User: How can a nanobody grip a small helical protein whose surface mixes charged side chains with small nonpolar ones? The target is an acyl carrier protein from Streptomyces.

Target sequence: MATTASHLIEILSHKFDLGDHITPTTPFTDLDLDSLVLVELAVILSRTYGVPVDESELAEAGTVDEVVALLATKRTAAA

Starting nanobody: QVQLVETGGGLVQAGGSLRLSCVASGGISGILAMGWFRQAPGKERDFVAGIFVRSGVTYYQDSVKGRFTISRDNAKNTVYLQMNSLKPEDTAVYYCKAVSRLSDSYSDIDEVWGRGTLVTVSS

Predicted starting complex, target first:
């Protein structure tokens, strides 16, 4: 049931309290993400999905669906 | 459905260079990212490099930064891996990977692999 995109949206909405209308295409620039949020998000995603991710890669992805693509391109096997 | 074909593998001396190509065909409009992995004999398949299709931004495993460059030709739906300063440790089968959305719902991701191309780096 839960997808990578829905998991990311849940983290952004609830853990970081960034709003209830986040979609996979919502630009991160619309969300007031600061560098500390991106650093913490990078730690969470690295641990959850088992791939190294840093805050600069998240910033350059710029949306949830691009972060999903980033994670998927780095993992060895489909989960 | 996306299909991926790698070319450009071969035998090269240490310190040399090689350029791999990966041509994507089929449902290519949904591709979000492409990348390269490699698998050395007796080892797990490891991430090497990736590129976002929309932005062109690249990302790399630390061990290849500064030596390998991923790039994409949007008109040809081709991703390249330029490998410079090759070492015997780079010997592996190199696999192209594409990540695509299955529908307008970004919750559905499809991951597709190529057949691989062998790179052998000799001293």
């Amino acid at each position: 049931m839960a997808t990578t995109a829905s998991h990311l949206i849940e983290i952004l909405s609830h853990k970081f309290d960034l709003g209830d209308h986040i979609t996979p295409t919502t630009p991160f620039t619309d969300l007031d993400l600061d560098s500390l949020v991106l650093v913490e998000l990078a730690v969470i995603l690295s641990r959850t999905y088992g791939v190294p991710v840093d805050e600069s890669e998240l910033a350059e992805a710029g949306t949830v669906d691009e972060v999903v693509a980033l994670l998927a391109t780095k993992r060895t096997a489909a989960a | 459905q996306v299909q991926l074909v790698e070319t450009g593998g071969g035998l090269v001396q240490a310190g040399g260079s090689l350029r791999l190509s990966c041509v994507a065909s089929g449902g290519i409009s949904g591709i979000l990212a492409m990348g390269w992995f490699r698998q050395a004999p007796g080892k797990e398949r490891d991430f090497v490099a990736g590129i976002f299709v929309r932005s062109g931004v690249t990302y790399y495993q630390d061990s290849v930064k500064g030596r390998f460059t991923i790039s994409r030709d949007n008109a040809k739906n081709t991703v390249y891996l330029q490998m410079n300063s090759l070492k015997p440790e780079d010997t592996a089968v190199y696999y192209c990977k594409a990540v695509s959305r299955l529908s307008d719902s970004y919750s559905d991701i499809d991951e597709v692999w190529g057949r691989g191309t062998l790179v052998t780096v000799s001293s």

Expert: It has to cover nonpolar patches without stranding nearby charges away from water. Initially, its CDR loops and some framework residues lie against the helix running from target Asp65 to Lys74, and against neighbouring segments. All structures and binding changes here are computed, with nothing measured. Numbering is sequential along each chain, not an antibody scheme.

User: Is the V57A design predicted to be the better binder?

Expert: Yes, predicted better. In CDR2, alanine touches target Glu60 just as valine does, so the contacts don't explain the gain. The swap is kept.

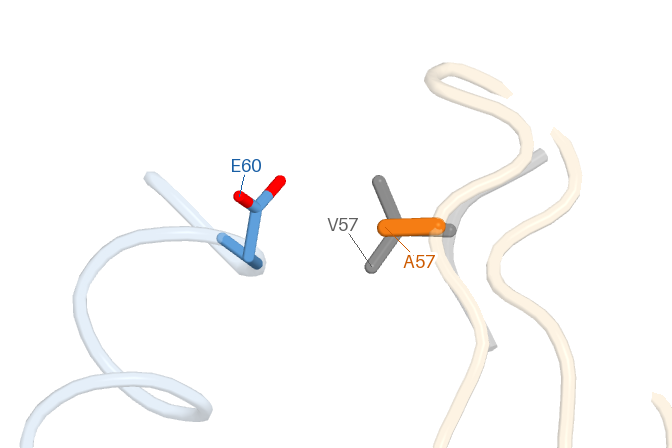
V57A beside target Glu60, with the old side chain gray, the new one orange and target residues blue. In every panel, a dashed line is a polar contact in that particular model; the text follows the consensus of the predictions, so the two can differ.

User: Tighter or looser binding after I109V?

Expert: Tighter, by prediction. The shorter CDR3 side chain still meets target Val68, and framework Trp113 gains contact with target Thr76. Less bulk may let the binder settle closer. This joins V57A in the running best.

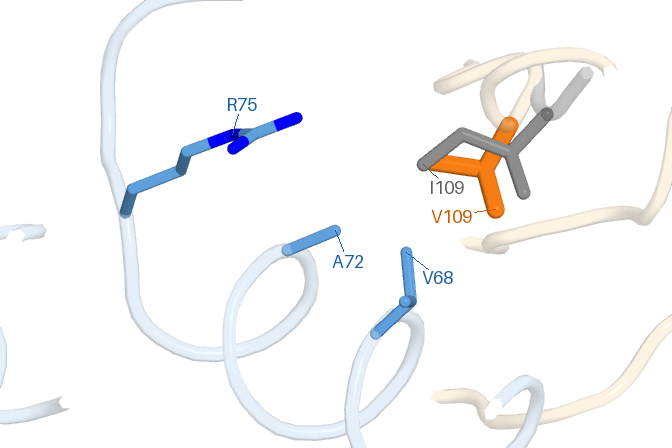
I109V with target Val68, Ala72 and Arg75.

User: Does the design with L32Q and F52S bind less well than the running best?

Expert: Yes, less well in the model. Gln32 in CDR1 adds a hydrogen bond to target Asp65's backbone. Ser52 in CDR2 bonds to target Glu66 but gives up phenylalanine's packing against target Glu60, Ala61 and Leu70. The polar gains probably cannot repay that lost cover.

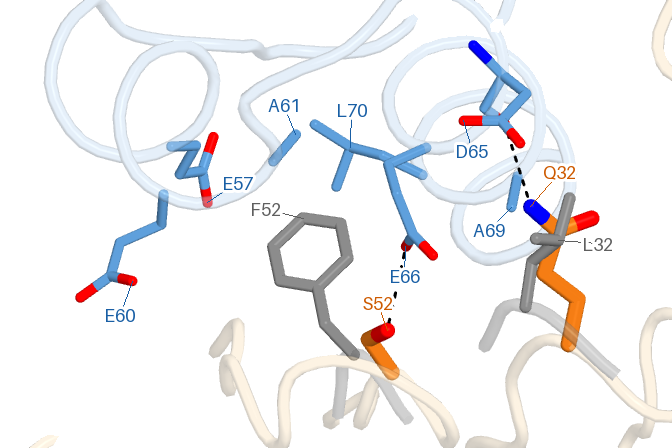
F52S and L32Q near target Ala61, Asp65, Glu66 and Leu70.

User: Does F52L show enhanced affinity over the running best?

Expert: No, predicted affinity is comparable. Leucine keeps target Ala61, Glu66 and Leu70, trading Glu60 for Ala69. This patch apparently accepts a sizeable nonpolar group without a ring. Phe52 stays in the running best.

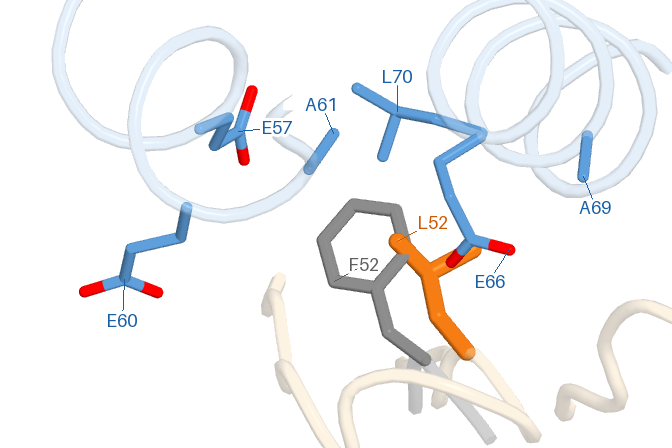
F52L among target Glu60, Ala61, Glu66, Ala69 and Leu70.

User: Would F52P, V99T, V109T and E111D together be expected to raise or lower binding?

Expert: Lower it sharply, most likely. The binder shifts, and Pro52 reaches only target Ala69. In CDR3, Thr99 retains only target Ala72, Thr109 exchanges target Val68 for a hydrogen bond to Arg75, and Asp111 keeps the salt bridge to that arginine. Lost nonpolar packing is a plausible cause, though no swap is isolated.

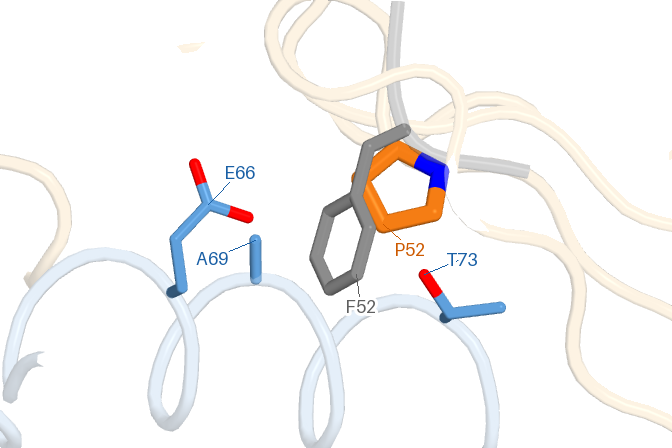
F52P with target Glu66, Ala69 and Thr73, the old binder laid onto the new pose.

User: Do L32F and V99E make this a better binder?

Expert: No, a far worse one is predicted. Phe32 moves from target Ala69 to Asp65, and Glu99 loses target Ala72 and Thr73. As the pose shifts, framework Phe37 leaves target Lys74 through Thr76. A carboxylate facing alanines could be costly, as could the added ring.

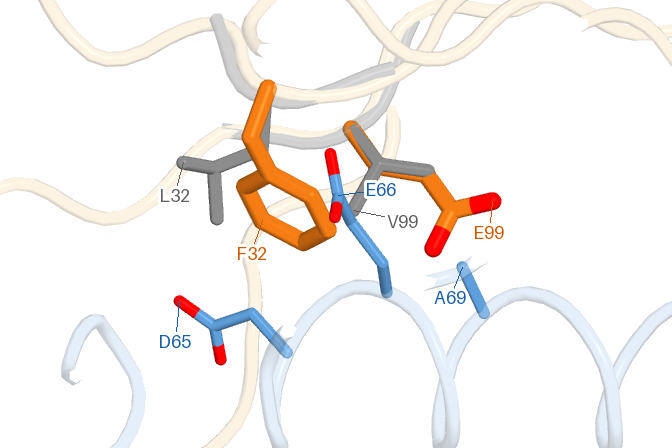
L32F and V99E near target Asp65, Glu66 and Ala69, the old binder laid onto the new pose.

User: Is a design with R54H, Y59R, Y106R and D108E predicted to bind better?

Expert: No, predicted much worse, and without a reliable placement to inspect. The swaps remove Arg54's salt bridge to target Glu66, Tyr59's broad contact with target Glu57, Leu70, Thr73 and Lys74, and Tyr106's packing on target Pro24. Asp108 has little contact to lose. The blame can't be apportioned.

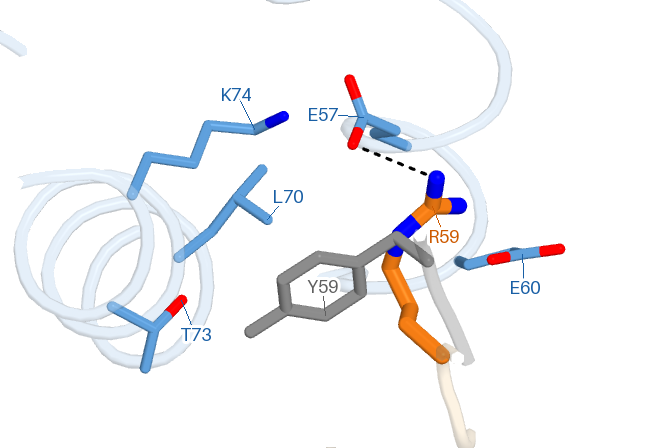
Y59R with target Glu57, Leu70, Thr73 and Lys74.

User: Tighter or looser after L32I and Y106N?

Expert: Much looser, the model says. Ile32 keeps target Ala69 and adds Glu66. In CDR3, Asn106 makes a backbone hydrogen bond to target Thr3 but abandons Pro24. Aromatic rings pack well on proline, so losing the tyrosine is the likelier cause.

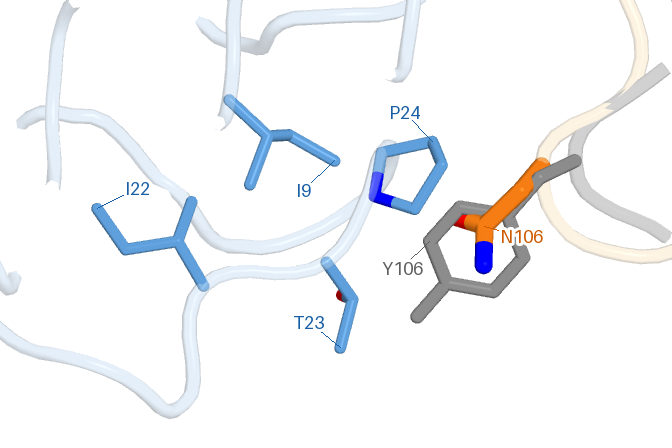
Y106N near target Ile9, Ile22, Thr23 and Pro24.

User: With L32Y, R54Y, V99A and D108S, does it bind less well than the running best?

Expert: Yes, far less well by prediction, and no dependable pose emerges. The design loses Arg54's charge beside target Glu66, enlarges the residue against target Ala69 and shrinks the one over target Ala72 and Thr73. Any of these might contribute.

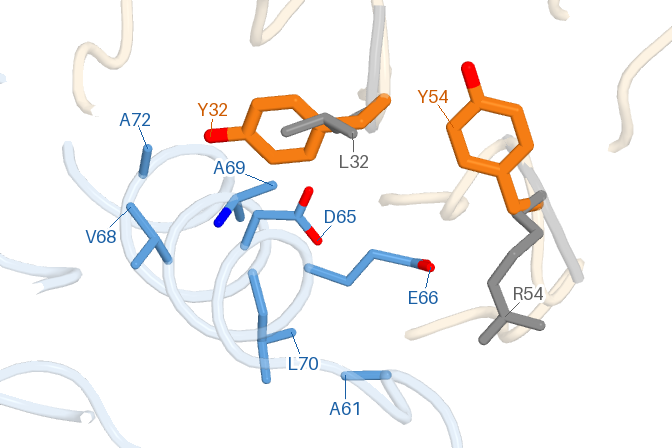
R54Y and L32Y near target Ala61, Glu66 and Ala69, the variant laid onto the earlier design's pose.

User: Do Y59V, R101K, Y106I and S107P enhance affinity?

Expert: No, computed affinity is greatly diminished. Val59 loses target Leu70 and Thr73, including tyrosine's hydrogen bond to the latter. Lys101 drops arginine's salt bridge to target Asp65, and Ile106 leaves target Pro24. Pro107 picks up target Ala5 and Pro24, seemingly too little compensation, especially as Phe52 also loses packing.

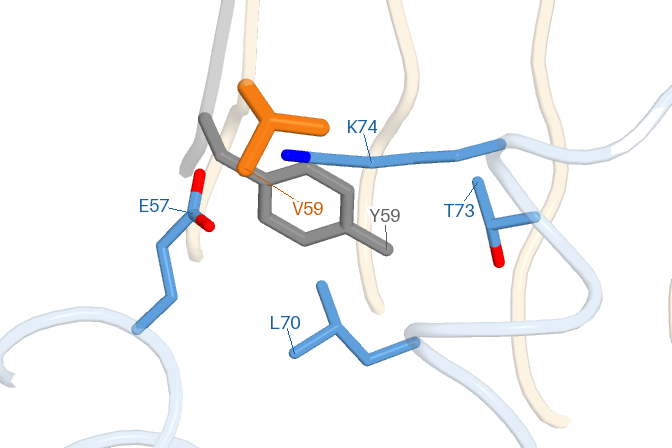
Y59V with target Glu57, Leu70, Thr73 and Lys74.

User: Would F52L with S55V be expected to raise or lower binding?

Expert: Raise it, most likely. Leu52 covers target Ala61, Ala69 and Leu70. Where Ser55 only grazes target Glu60, Val55 rests against Glu66, perhaps using the nonpolar stem of that glutamate. Since F52L alone makes no real difference, the gain points to S55V, at least alongside leucine. Both carry forward.

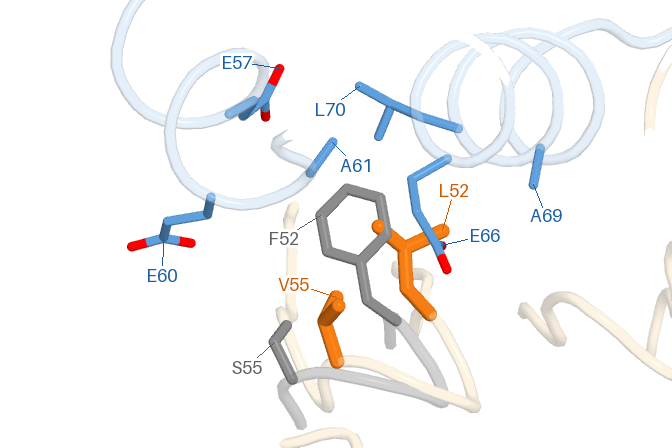
F52L and S55V near target Ala61, Glu66, Ala69 and Leu70.

User: Do V99Y and S107H make it a better binder?

Expert: No, the prediction is a far worse one. Tyr99 keeps target Ala72 and adds Val68 and Ala69, but loses Thr73. His107 has less contact with target Thr3 than serine does. The ring at 99 may be too bulky so close to the helix, but the contacts don't settle it.

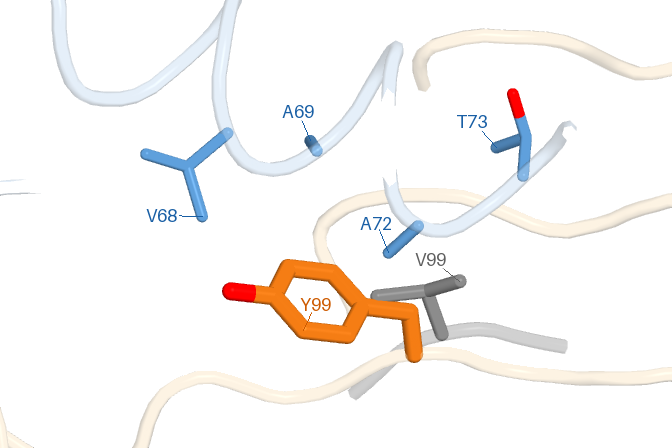
V99Y with target Val68, Ala69, Ala72 and Thr73.

User: Is K97N predicted to be the better binder?

Expert: No, predicted far worse. Lys97 in CDR3 hydrogen bonds to the backbone of target Ala72 and Arg75, while asparagine only brushes target Thr73. Backbone carbonyls near a helix's end suit a positive group, and lysine's reach to them apparently outweighs any repulsion from that arginine.

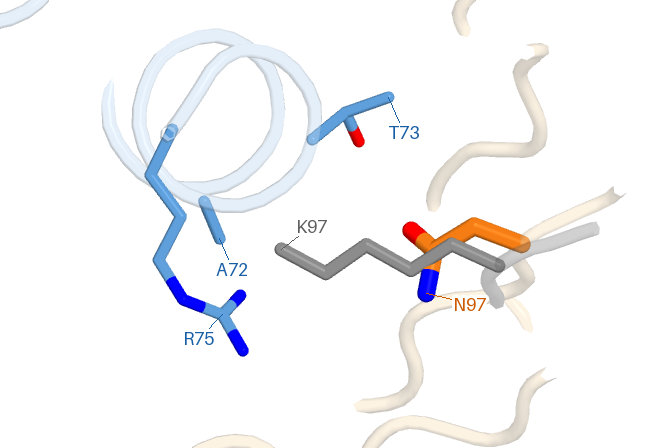
K97N with target Ala72, Thr73 and Arg75.

User: Tighter or looser after G50R, S107D, D108T and E111D?

Expert: Far looser in the prediction, which finds no convincing arrangement. Gly50 in CDR2 sits near target Thr73, where arginine may not fit. The swaps also alter Ser107, against target Thr3, and shorten Glu111, the partner of target Arg75. Their effects can't be separated.

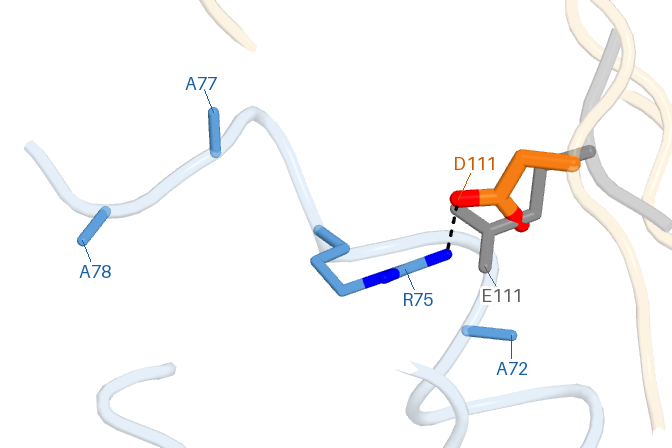
E111D near target Ala72, Arg75, Ala77 and Ala78.

User: With I28T and S105Y, does it bind less well than the running best?

Expert: No, it is expected to bind about as well. Neither position 28 in CDR1 nor 105 in CDR3 holds a lasting contact with the target, before or after. Neither swap is kept.

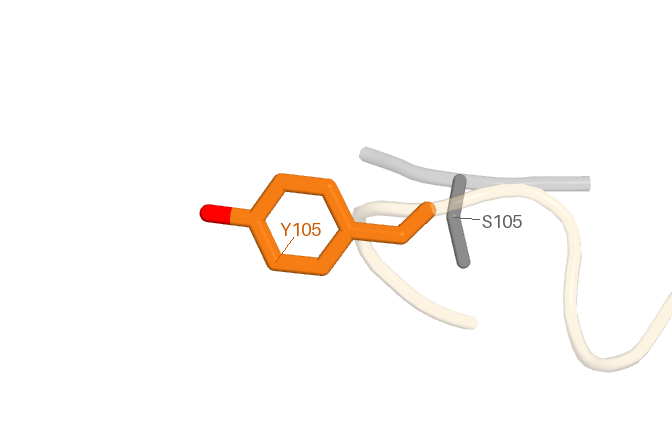
S105Y, with no target residue close enough to draw.

User: Does S103R show enhanced affinity?

Expert: No, modelled affinity is comparable. Serine and arginine both stay clear of the target at this CDR3 position, so the new charge has no partner there. Tyr106 loses contact with target Asp65 at no evident cost. The running best is unchanged.

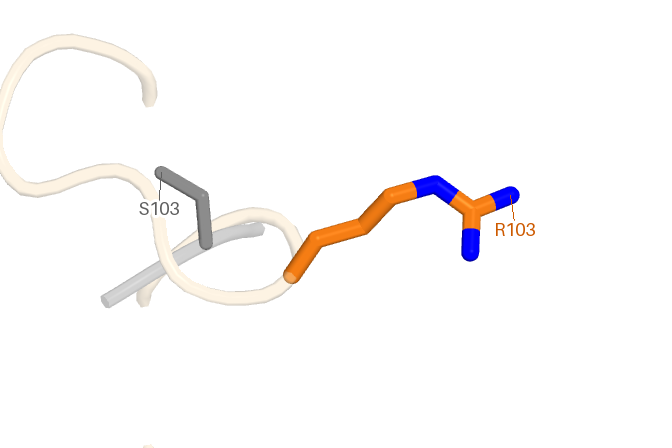
S103R, with no target residue near enough to show.

User: Would V99A and V109Y be expected to raise or lower binding?

Expert: Lower it, most likely. Tyr109 hydrogen bonds to target Asp65 and spreads over Val68, Ala69 and Ala72, all more than valine manages. Ala99, however, scarcely reaches target Ala72 and Thr73. A gap there may outweigh the new contacts, or the tyrosine may carry its own cost.

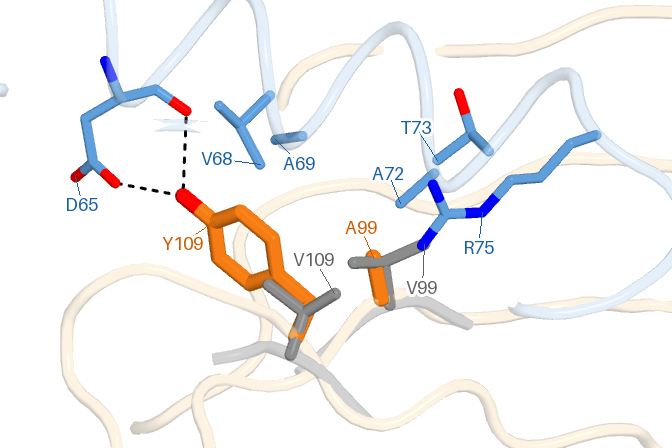
V109Y and V99A near target Asp65, Val68, Ala72 and Thr73.

User: Does L52V make it a better binder?

Expert: No, a much worse one by prediction, with no trustworthy pose. Valine is shorter than leucine and branches next to the backbone, so it probably cannot span target Ala61, Ala69 and Leu70. That fits the earlier designs with serine and proline here.

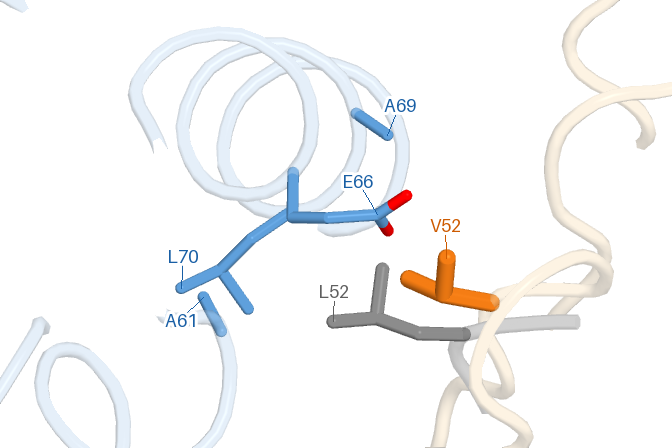
L52V with target Ala61, Glu66, Ala69 and Leu70.

User: Is the design with L32I, S100L, S103R and S105Y predicted to bind better?

Expert: Yes, predicted better, and all four are kept. Ile32 firms up a marginal contact with target Ala69, and Tyr105 now lies against target Pro24, Thr25 and Asp65. Leu100 and Arg103 stay off the target. Meanwhile, Arg101 pairs with target Asp65, and Tyr106 engages target Thr3 and Pro24. Since S105Y makes no steady contact when paired with I28T, the combination may reshape CDR3. No single swap earns the credit.

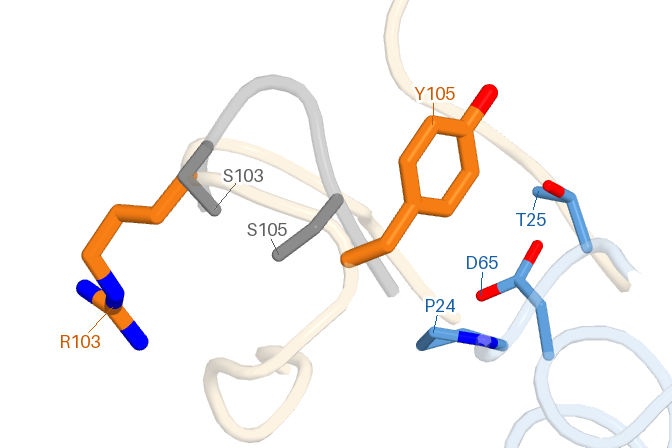
S105Y and S103R with target Pro24, Thr25 and Asp65.

User: Which design is best overall?

Expert: That last one, carrying L32I, F52L, S55V, V57A, S100L, S103R, S105Y and I109V. It is predicted to bind far better than the start, with a confidently modelled interface.

Final sequence: QVQLVETGGGLVQAGGSLRLSCVASGGISGIIAMGWFRQAPGKERDFVAGILVRVGATYYQDSVKGRFTISRDNAKNTVYLQMNSLKPEDTAVYYCKAVLRLRDYYSDVDEVWGRGTLVTVSS

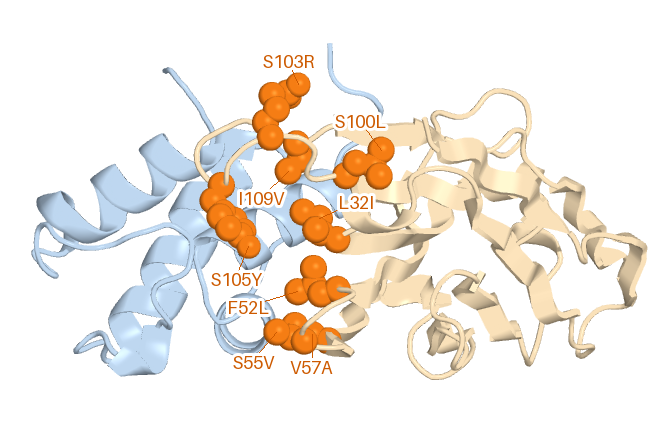
The whole final complex, target pale blue and binder pale orange, with side chains that differ from the start as orange spheres.

User: What does this target want from a binder?

Expert: The predictions favor close nonpolar cover of its helix, bordered by well-placed polar groups. The clearest single-swap evidence supports leucine or phenylalanine at binder position 52, over target Ala61 and Leu70, and Lys97 reaching the backbone of target Ala72 and Arg75. They also favor alanine at 57 and valine at 55 and 109.

Evidence from combined swaps is less certain, but supports Val99 over target Ala72 and Thr73, leucine or isoleucine at 32, Tyr59 across target Leu70 and Thr73, and tyrosines at 105 and 106 near target Pro24. Binder Arg54, Arg101 and Glu111 pair with target Glu66, Asp65 and Arg75, respectively, while framework Phe37 and Phe47 cover target Thr73 and Lys74.

The predictions argue against shortening 52 or 97 and, more tentatively, against rings at 32, replacing Val99, or trading nonpolar packing for extra hydrogen bonds.